Biochemist: The target is an ester cyclase from Pseudomonadota: MAGTNHDALSDFIEVVFNRGDTEAADGYFEPSLVDHAPWPDQPATVAGFKAGLAELRSSFPDLRMVLERTVVEGDLVVGHCTMSGTHLGEFMGAAPSGRTFSVEAIDIVRMRDGRIAEHWGVVDEAGIARQLGLSA

The starting minibinder is: MTAMEELREIVRLVNLAEGHVYTVGEIRPAARPGYLRIRLDRRNPDGTVDPDKTLIVPLLVPPEEMPEMLQ

Predicted structure:
């Protein structure tokens, strides 16, 4: 149901991304997750997602994802999000700068049996780099 | 579904969720083998590109489809 699939994405974002409860992450994914947008240098698996998120949170301990708008189309849930953080750990080879970022991100998930079965991710990477002073 | 069809679907869904018009811009090989790094450019109402609003789509592309995608 559309409302149930919306709640699953919303709960995943709050529990896993925002609270950093990577132990809970296993409950939100199908074991055979197809991740079309894996974290850099991580396998496209649930384990890779957890490892990548842990690295991202080490760089940005206050990492936050706010779900601004959700569109549900069949078993797809598309979340328009704002992702933010403070650069307090090493990120992409750069020493922490103390600067903040706030960028748009779109996550597309296909839900199956109440769990995320597929994921596509789209993020304003140029905005992150610009706001952190990492590139021109 | 081909990689091009997948890309079109991603763009459609992004535009639906954003309420803005993004179009495919630069496509480059990504550092991750087998992937393309696809920039989406946000279009202003007058059709020009907003240079400060881009999104990056990682897309896994089968080897046989790669030449067409990079054209």
């Amino acid at each position: 149901m559309a409302g149930t699939n919306h709640d699953a994405l919303s709960d995943f974002i709050e529990v896993v991304f925002n609270r950093g409860d990577t132990e809970a992450a296993d409950g939100y994914f199908e074991p055979s997750l197809v991740d079309h947008a894996p974290w850099p240098d991580q396998p496209a698996t649930v384990a890779g997602f957890k490892a990548g998120l842990a690295e991202l949170r080490s760089s940005f301990p206050d990492l936050r994802m706010v779900l601004e708008r959700t569109v549900v189309e069949g078993d797809l849930v598309v979340g328009h999000c704002t992702m933010s953080g403070t650069h307090l750990g090493e990120f992409m080879g750069a020493a922490p700068s103390g600067r903040t970022f706030s960028v748009e991100a779109i996550d597309i998930v296909r839900m199956r049996d109440g769990r995320i079965a597929e994921h596509w991710g789209v993020v304003d990477e140029a905005g992150i780099a610009r706001q952190l002073g990492l590139s021109a | 579904m081909t990689a091009m069809e997948e890309l079109r679907e991603i763009v459609r869904l992004v535009n639906l969720a954003e309420g803005h018009v993004y179009t495919v811009g630069e496509i480059r090989p990504a550092a991750r083998p087998g992937y393309l790094r696809i920039r989406l450019d946000r279009r202003n109402p007058d059709g020009t590109v907003d240079p400060d609003k881009t999104l990056i789509v990682p897309l896994l592309v089968p080897p046989e489809e790669m030449p067409e995608m990079l054209q």

Structural biologist: Every structure and binding outcome here is computed, not measured.

Biochemist: The first mutant changes the binder's arginine 12 to phenylalanine and tyrosine 22 to arginine. Arg12 forms a salt bridge with target Glu73, and Tyr22 grazes target Glu104. In what direction, if any, would binding move?

Structural biologist: Sharply downward, in the prediction, with no reliable pose. Losing the salt bridge may contribute. The starting design remains our template, the one we mutate next.

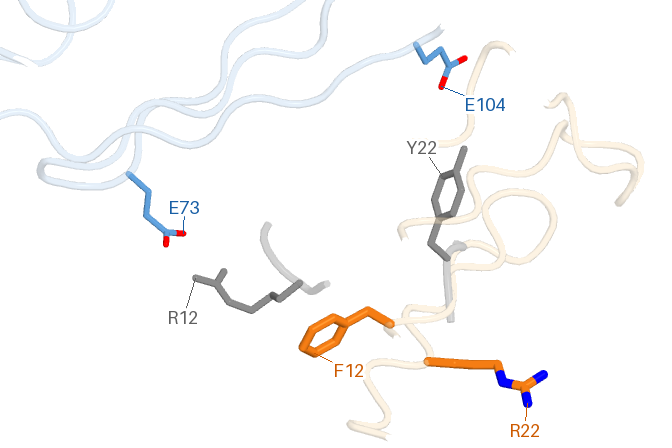
Arginine 12 to phenylalanine and tyrosine 22 to arginine on the template's pose, with old side chains gray, new ones orange, and target Glu73 and Glu104 blue. Throughout, dashed lines are the polar contacts of just the one model drawn; the text counts only contacts that most of the models share.

Biochemist: Binder Ile10 rests on target Trp120, and Leu55 on target Ile106, Val122 and Asp124. Do isoleucine 10 to methionine and leucine 55 to asparagine weaken binding?

Structural biologist: Yes, predicted binding is much weaker, and the binder's placement is uncertain. Polar asparagine probably suits that largely greasy patch poorly, though methionine may share the blame.

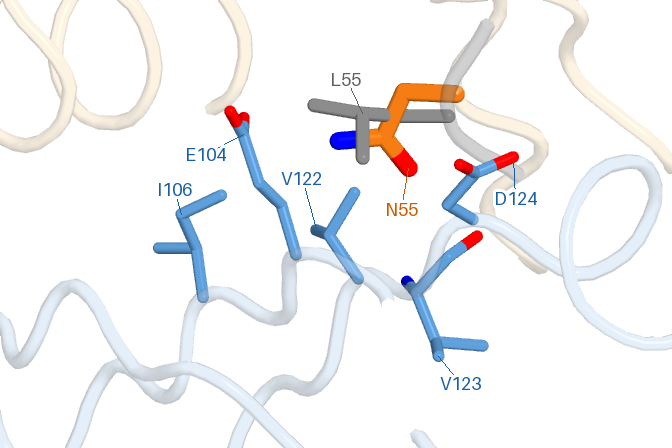
Leucine 55 to asparagine on the template's pose, near target Ile106, Val122 and Asp124.

Biochemist: Binder Ala17 touches target Val78, and its backbone hydrogen-bonds to target Arg69. What is the impact of alanine 17 to aspartate with leucine 55 to alanine?

Structural biologist: Modelled binding strength decreases greatly, and no clear pose emerges. I suspect both the charge beside Val78 and the loss of leucine's bulk.

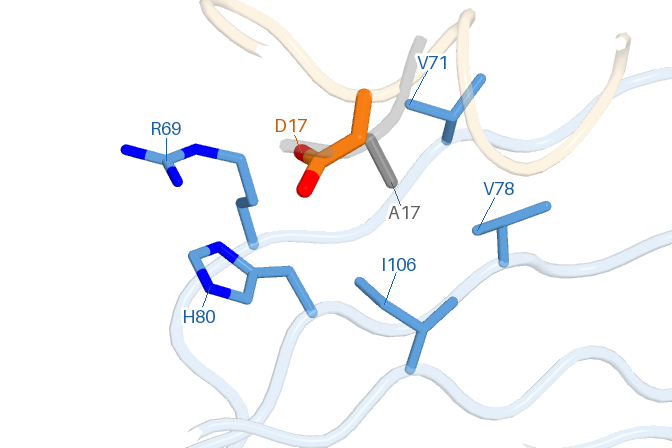
Alanine 17 to aspartate, near target Arg69 and Val78.

Biochemist: Binder Glu6 hydrogen-bonds to target Trp120, while Arg32, in a loop, lies against target Pro38 and bonds to the backbone of target Gln42. Which way would glutamate 6 to valine and arginine 32 to methionine move binding?

Structural biologist: Downward, the prediction says, without a trustworthy pose. Neither new side chain can supply those hydrogen bonds, which may explain it.

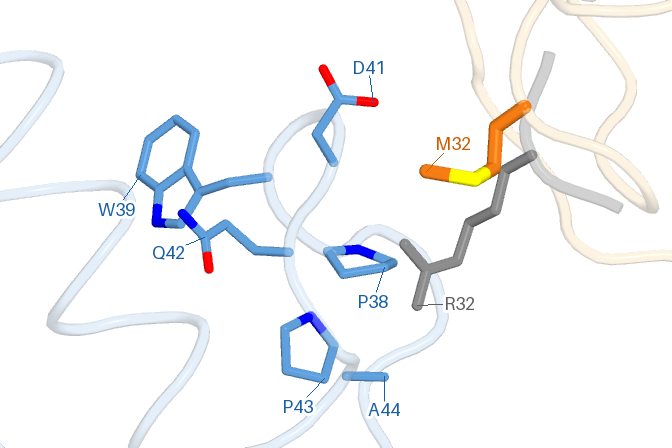
Arginine 32 to methionine, near target Pro38 and Gln42.

Biochemist: Binder Arg42 skims target Glu104. Ile56, in the binder's third strand, pairs backbones with target Val123 and touches target Glu125. Do arginine 42 to glutamate and isoleucine 56 to tyrosine make a weaker binder?

Structural biologist: Yes, far weaker as computed, with no dependable contacts to inspect. Repulsion between the new glutamate and Glu104 is one possibility.

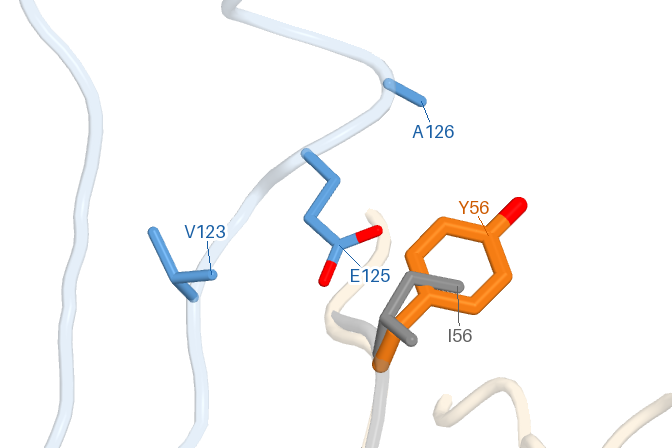
Isoleucine 56 to tyrosine, near target Val123, Glu125 and Ala126.

Biochemist: Binder Tyr35 leans on target Pro38. Identify the impact of tyrosine 35 to histidine with isoleucine 56 to lysine.

Structural biologist: Predicted binding strength falls steeply, and the pose is unresolved. Lysine might seem a partner for target Glu125, but any attraction apparently cannot offset replacing both packing residues.

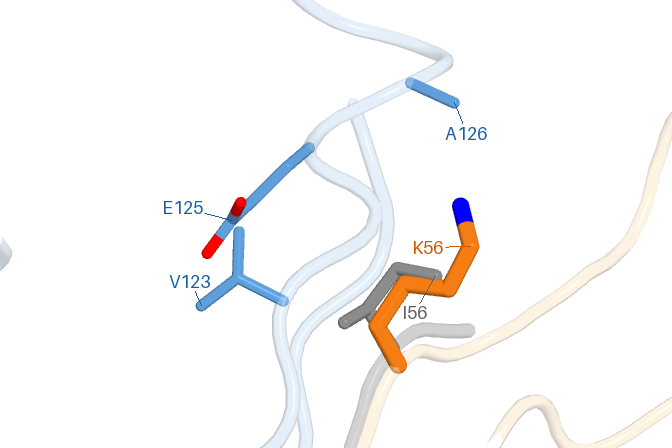
Isoleucine 56 to lysine, near target Val123 and Glu125.

Biochemist: Where would leucine 55 to isoleucine and isoleucine 56 to glutamate take binding? Both positions lie along the target's Val122 to Glu125 stretch.

Structural biologist: Far downward, by prediction, with no convincing placement. Glutamate may repel Glu125, and isoleucine's branching may fit differently from leucine's.

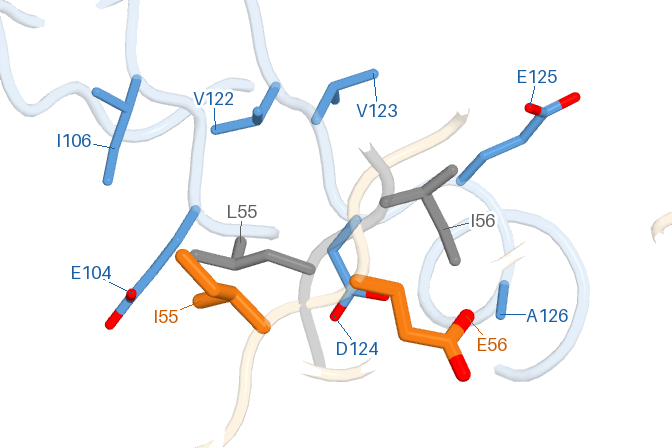
Leucine 55 to isoleucine and isoleucine 56 to glutamate, near target Ile106, Val122 and Glu125.

Biochemist: Binder Arg42 and Asp52 only brush target Glu104 and Arg130, respectively. Do arginine 42 to asparagine and aspartate 52 to glutamate weaken binding?

Structural biologist: No, predicted binding is about unchanged. Asn42 has no lasting contact, Glu52 forms a salt bridge with Arg130, and binder Leu13 reaches target Leu76. A bridge at the rim probably earns little in competition with water. The template stays.

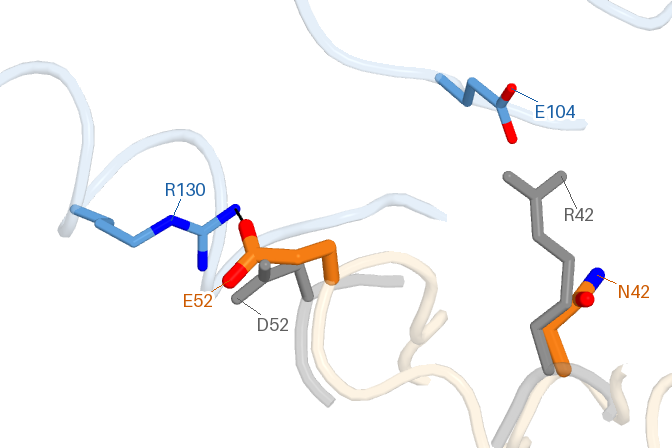
Arginine 42 to asparagine and aspartate 52 to glutamate, near target Glu104 and Arg130.

Biochemist: Leu13, in the binder's first helix, sits on target Val78 and Ile108, and Ile56 adjoins target Glu125. What impact do leucine 13 to tyrosine and isoleucine 56 to phenylalanine have?

Structural biologist: Computed binding strength increases, and this becomes the template. Tyr13 keeps leucine's contacts, adds target Leu76 and Glu73, and hydrogen-bonds to that glutamate. Phe56 retains the backbone pairing and Glu125 contact while reaching target Ala126. The rings probably cover more surface, though I cannot credit either alone.

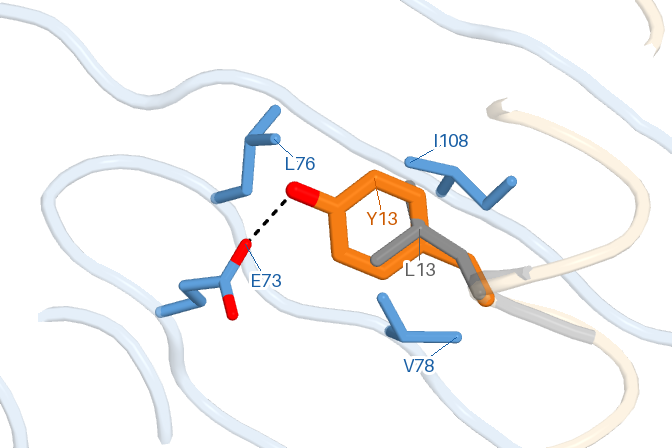
Leucine 13 to tyrosine, near target Glu73, Leu76, Val78 and Ile108.

Biochemist: Binder Arg32 still meets target Pro38 and Gln42, and Leu55 target Val122 and Asp124. In what direction would arginine 32 to tyrosine and leucine 55 to glutamate move binding?

Structural biologist: Steeply downward in the model, which settles on no pose. A carboxylate beside Asp124 plausibly trades packing for repulsion.

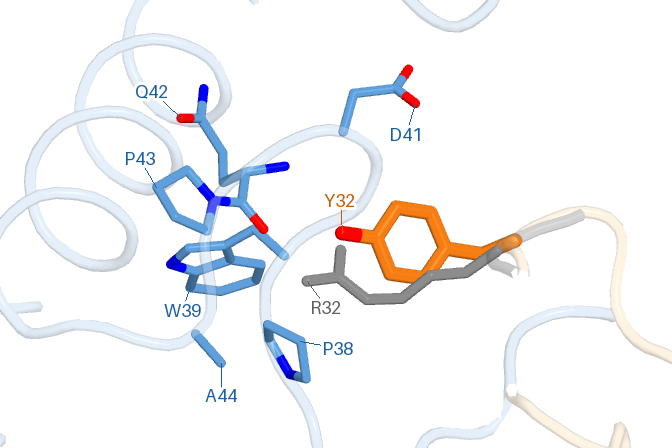
Arginine 32 to tyrosine on the template's pose, near target Pro38 and Gln42.

Biochemist: Binder Tyr22 grazes target Glu104, and Arg37 forms a salt bridge with target Glu125. Is binding weaker with tyrosine 22 to arginine and arginine 37 to proline?

Structural biologist: Yes, it is predicted to be much weaker, with the pose in doubt. Proline cannot make the bridge and may distort the binder's second strand.

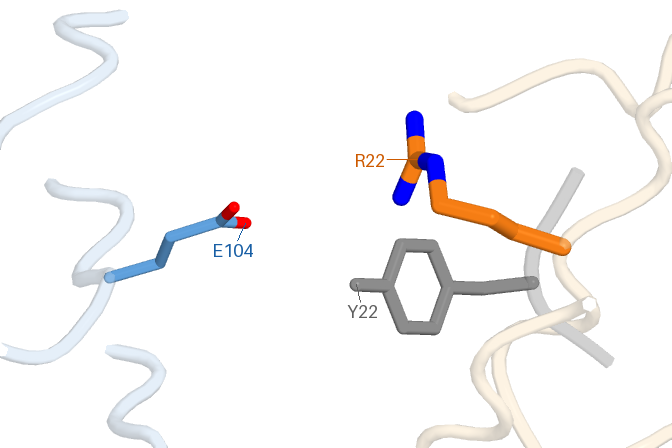
Tyrosine 22 to arginine on the template's pose, near target Glu104.

Biochemist: Binder Glu6 bonds to target Trp120, and Pro58 nestles against target Ala37. Identify the impact of glutamate 6 to proline and proline 58 to leucine.

Structural biologist: Expected binding strength drops greatly, leaving no credible pose. Proline could disturb the first helix, and leucine may fit poorly beside Ala37.

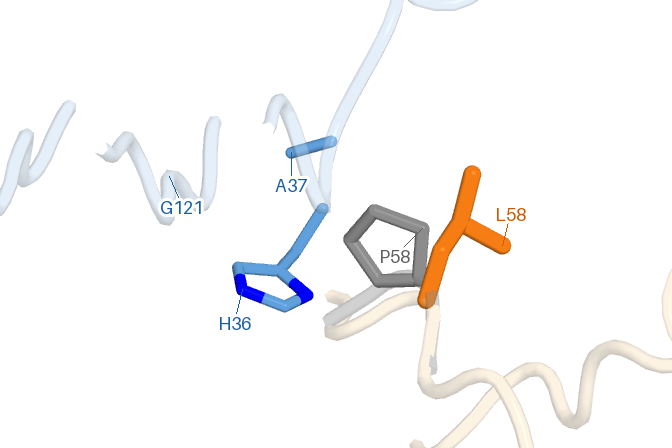
Proline 58 to leucine, near target His36, Ala37 and Gly121.

Biochemist: Binder Ala31, in a loop, has no consistent target contact, while Val57 touches target Val122. Which way does binding go with alanine 31 to proline and valine 57 to alanine?

Structural biologist: Upward, as predicted by the model, so both mutations join the template. Pro31 makes no steady contact either, and Ala57 still touches Val122. Binder Leu55 gains target Glu104, while Tyr35 loses a hydrogen bond to the backbone of target His36. These contacts do not explain the gain; perhaps proline stiffens the loop.

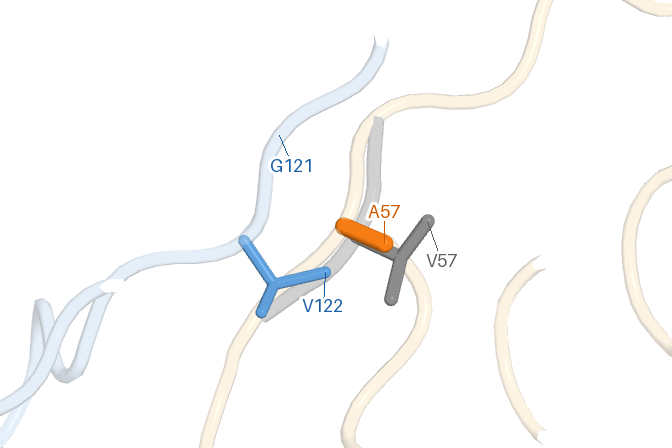
Valine 57 to alanine, near target Gly121 and Val122.

Biochemist: Binder Thr54 skims target Asp124 and Ala126, and Pro58 still meets target Ala37. Do threonine 54 to isoleucine and proline 58 to leucine weaken binding?

Structural biologist: Yes, greatly, in the prediction. Ile54 only grazes Asp124, and Leu58 sits loosely by target His36, Ala37, Pro38 and Gly121. Binder Tyr35 gains packing against His36, but Ala17, Leu55 and Phe56 lose target Val78, Glu104 and Ala126, respectively. That suggests a binder seated less snugly overall.

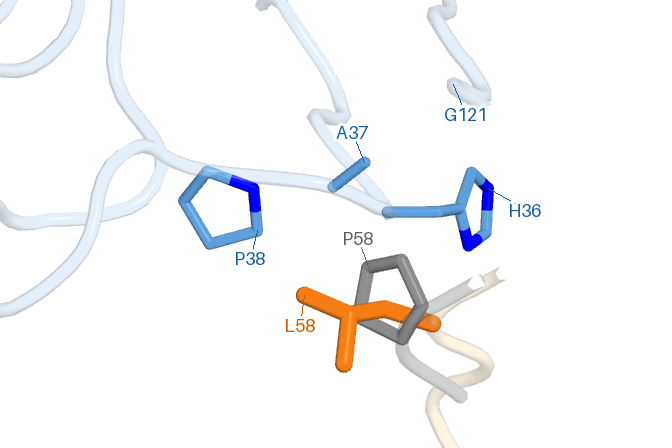
Proline 58 to leucine, near target His36, Ala37, Pro38 and Gly121.

Biochemist: Binder Ala17 meets target Arg69 and Val78, and Leu55 now spans target Glu104, Ile106 and Val122 through Asp124. What impact do alanine 17 to aspartate and leucine 55 to alanine have on this template?

Structural biologist: Modelled binding strength again decreases sharply, with no reliable placement. The improvements elsewhere apparently cannot compensate.

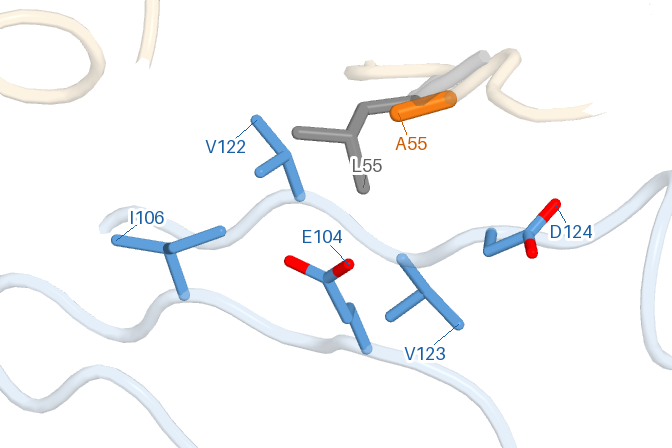
Leucine 55 to alanine on the template's pose, near target Ile106 and Val122.

Biochemist: Binder Tyr22 and Leu55 both border target Glu104. Where would tyrosine 22 to proline with leucine 55 to alanine send binding?

Structural biologist: Far downward, as computed, and the pose is uncertain. Proline may disrupt the binder's first strand, while alanine probably leaves leucine's space unfilled.

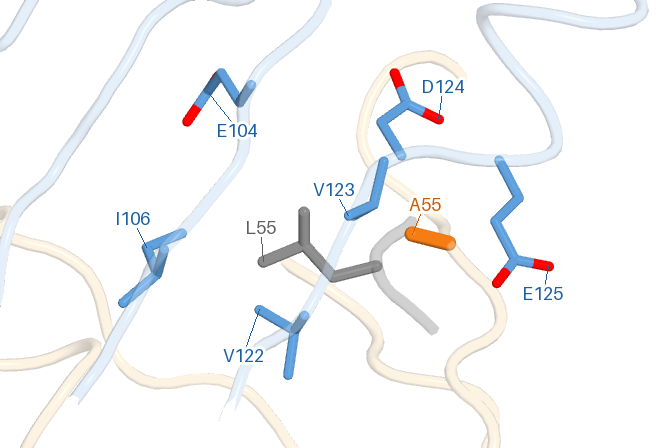
Leucine 55 to alanine on the template's pose, near target Glu104, Ile106 and Val122.

Biochemist: Do arginine 32 to serine, beside target Pro38 and Gln42, and leucine 55 to valine, over target Ile106 and Val122, make a weaker binder?

Structural biologist: Yes, a much weaker one is predicted, without a clear pose. Valine is still hydrophobic, but both replacements may be too short to reach their partners.

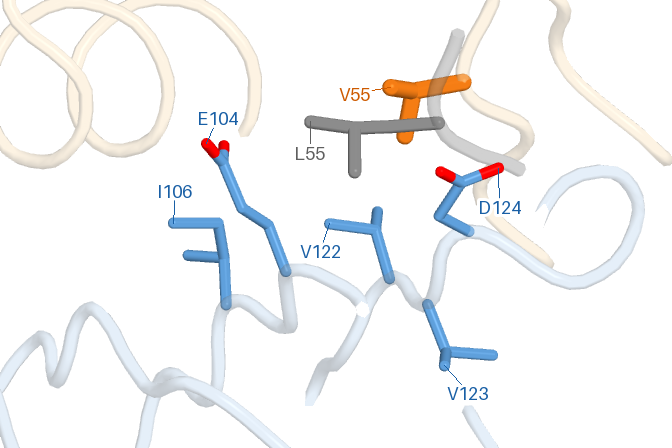
Leucine 55 to valine, near target Ile106, Val122 and Asp124.

Biochemist: Binder Glu6 bonds to target Trp120. Glu18 lies against target His80 and Ile106, near the like-charged Glu104, with its backbone bonded to target Arg69. Identify the impact of glutamate 6 to valine and glutamate 18 to aspartate.

Structural biologist: Predicted binding strength decreases. Val6 touches Trp120 without the hydrogen bond. Asp18 hydrogen-bonds to His80 but loses glutamate's packing and the Arg69 bond, while other contacts come and go. It probably keeps the repulsion with less to offset it.

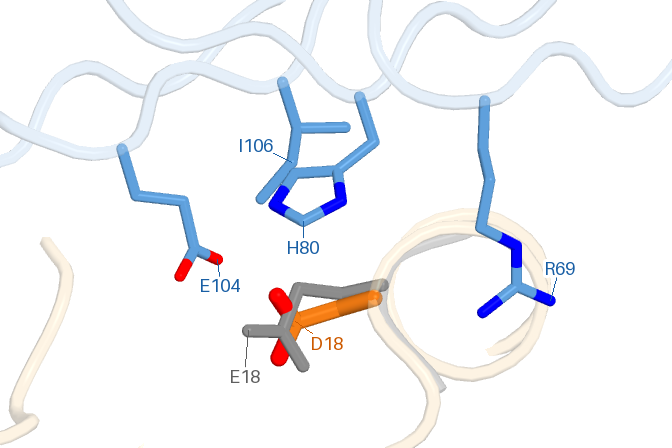
Glutamate 18 to aspartate, near target His80, Glu104 and Ile106.

Biochemist: In what direction would alanine 17 to valine, by target Arg69 and Val78, and glutamate 18 to threonine, by target His80 and Glu104, move binding?

Structural biologist: Upward, in the prediction, and both are kept. Val17 retains the backbone bond and fits against target Arg69, Thr70, Val71, Val78, His80 and Ile106. Thr18 touches His80 and Ile106 without a charge. Fuller packing and less repulsion probably outweigh the contacts that binder Leu55 and Ala57 lose.

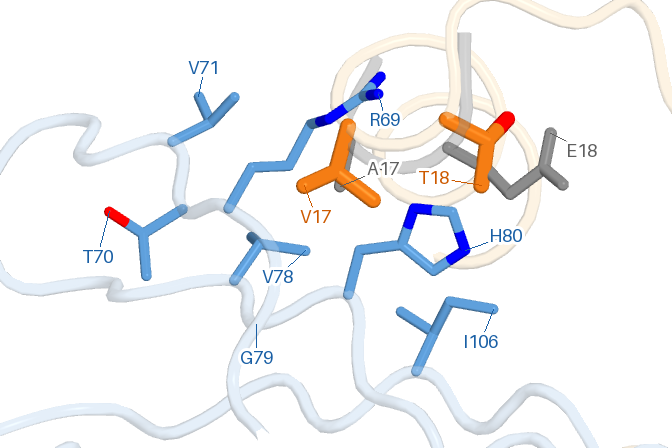
Alanine 17 to valine and glutamate 18 to threonine, near target Arg69, Val78, His80 and Ile106.

Biochemist: Which design is best overall?

Structural biologist: That one, carrying Tyr13, Val17, Thr18, Pro31, Phe56 and Ala57, is predicted to bind far better than the start: MTAMEELREIVRYVNLVTGHVYTVGEIRPAPRPGYLRIRLDRRNPDGTVDPDKTLFAPLLVPPEEMPEMLQ

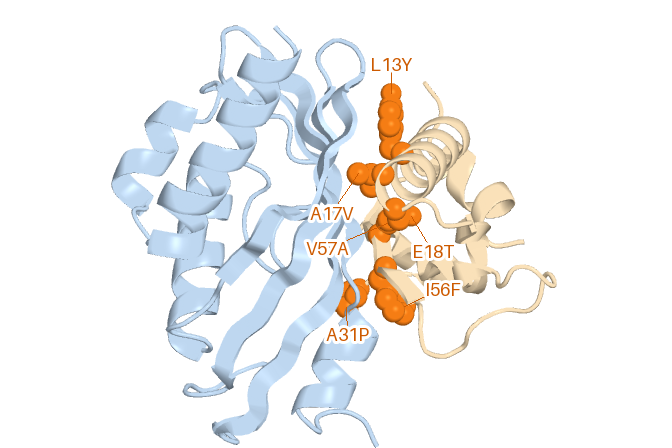
The final complex, with the target pale blue, the binder pale orange and the mutated side chains as orange spheres.

Biochemist: What does this target want from a binder?

Structural biologist: The predictions favor a helix covering the target's hydrophobic sheet around Val78, Ile106 and Ile108, with a hydrogen-bonding aromatic at binder position 13, a compact hydrophobe at 17 and a neutral residue at 18. They also favor a strand paired with target Val123, carrying leucine at 55, a nonpolar residue such as phenylalanine at 56 and proline at 58. Around these, binder Glu6, Arg12, Arg32 and Arg37 supply hydrogen bonds and salt bridges.

Because the mutations come in pairs, each preference is an inference. Still, the predictions argue against shrinking Leu55 or making it polar, adding charge at 17 or 56, placing acids beside target Glu104, and introducing proline into the binder's first helix or its strands.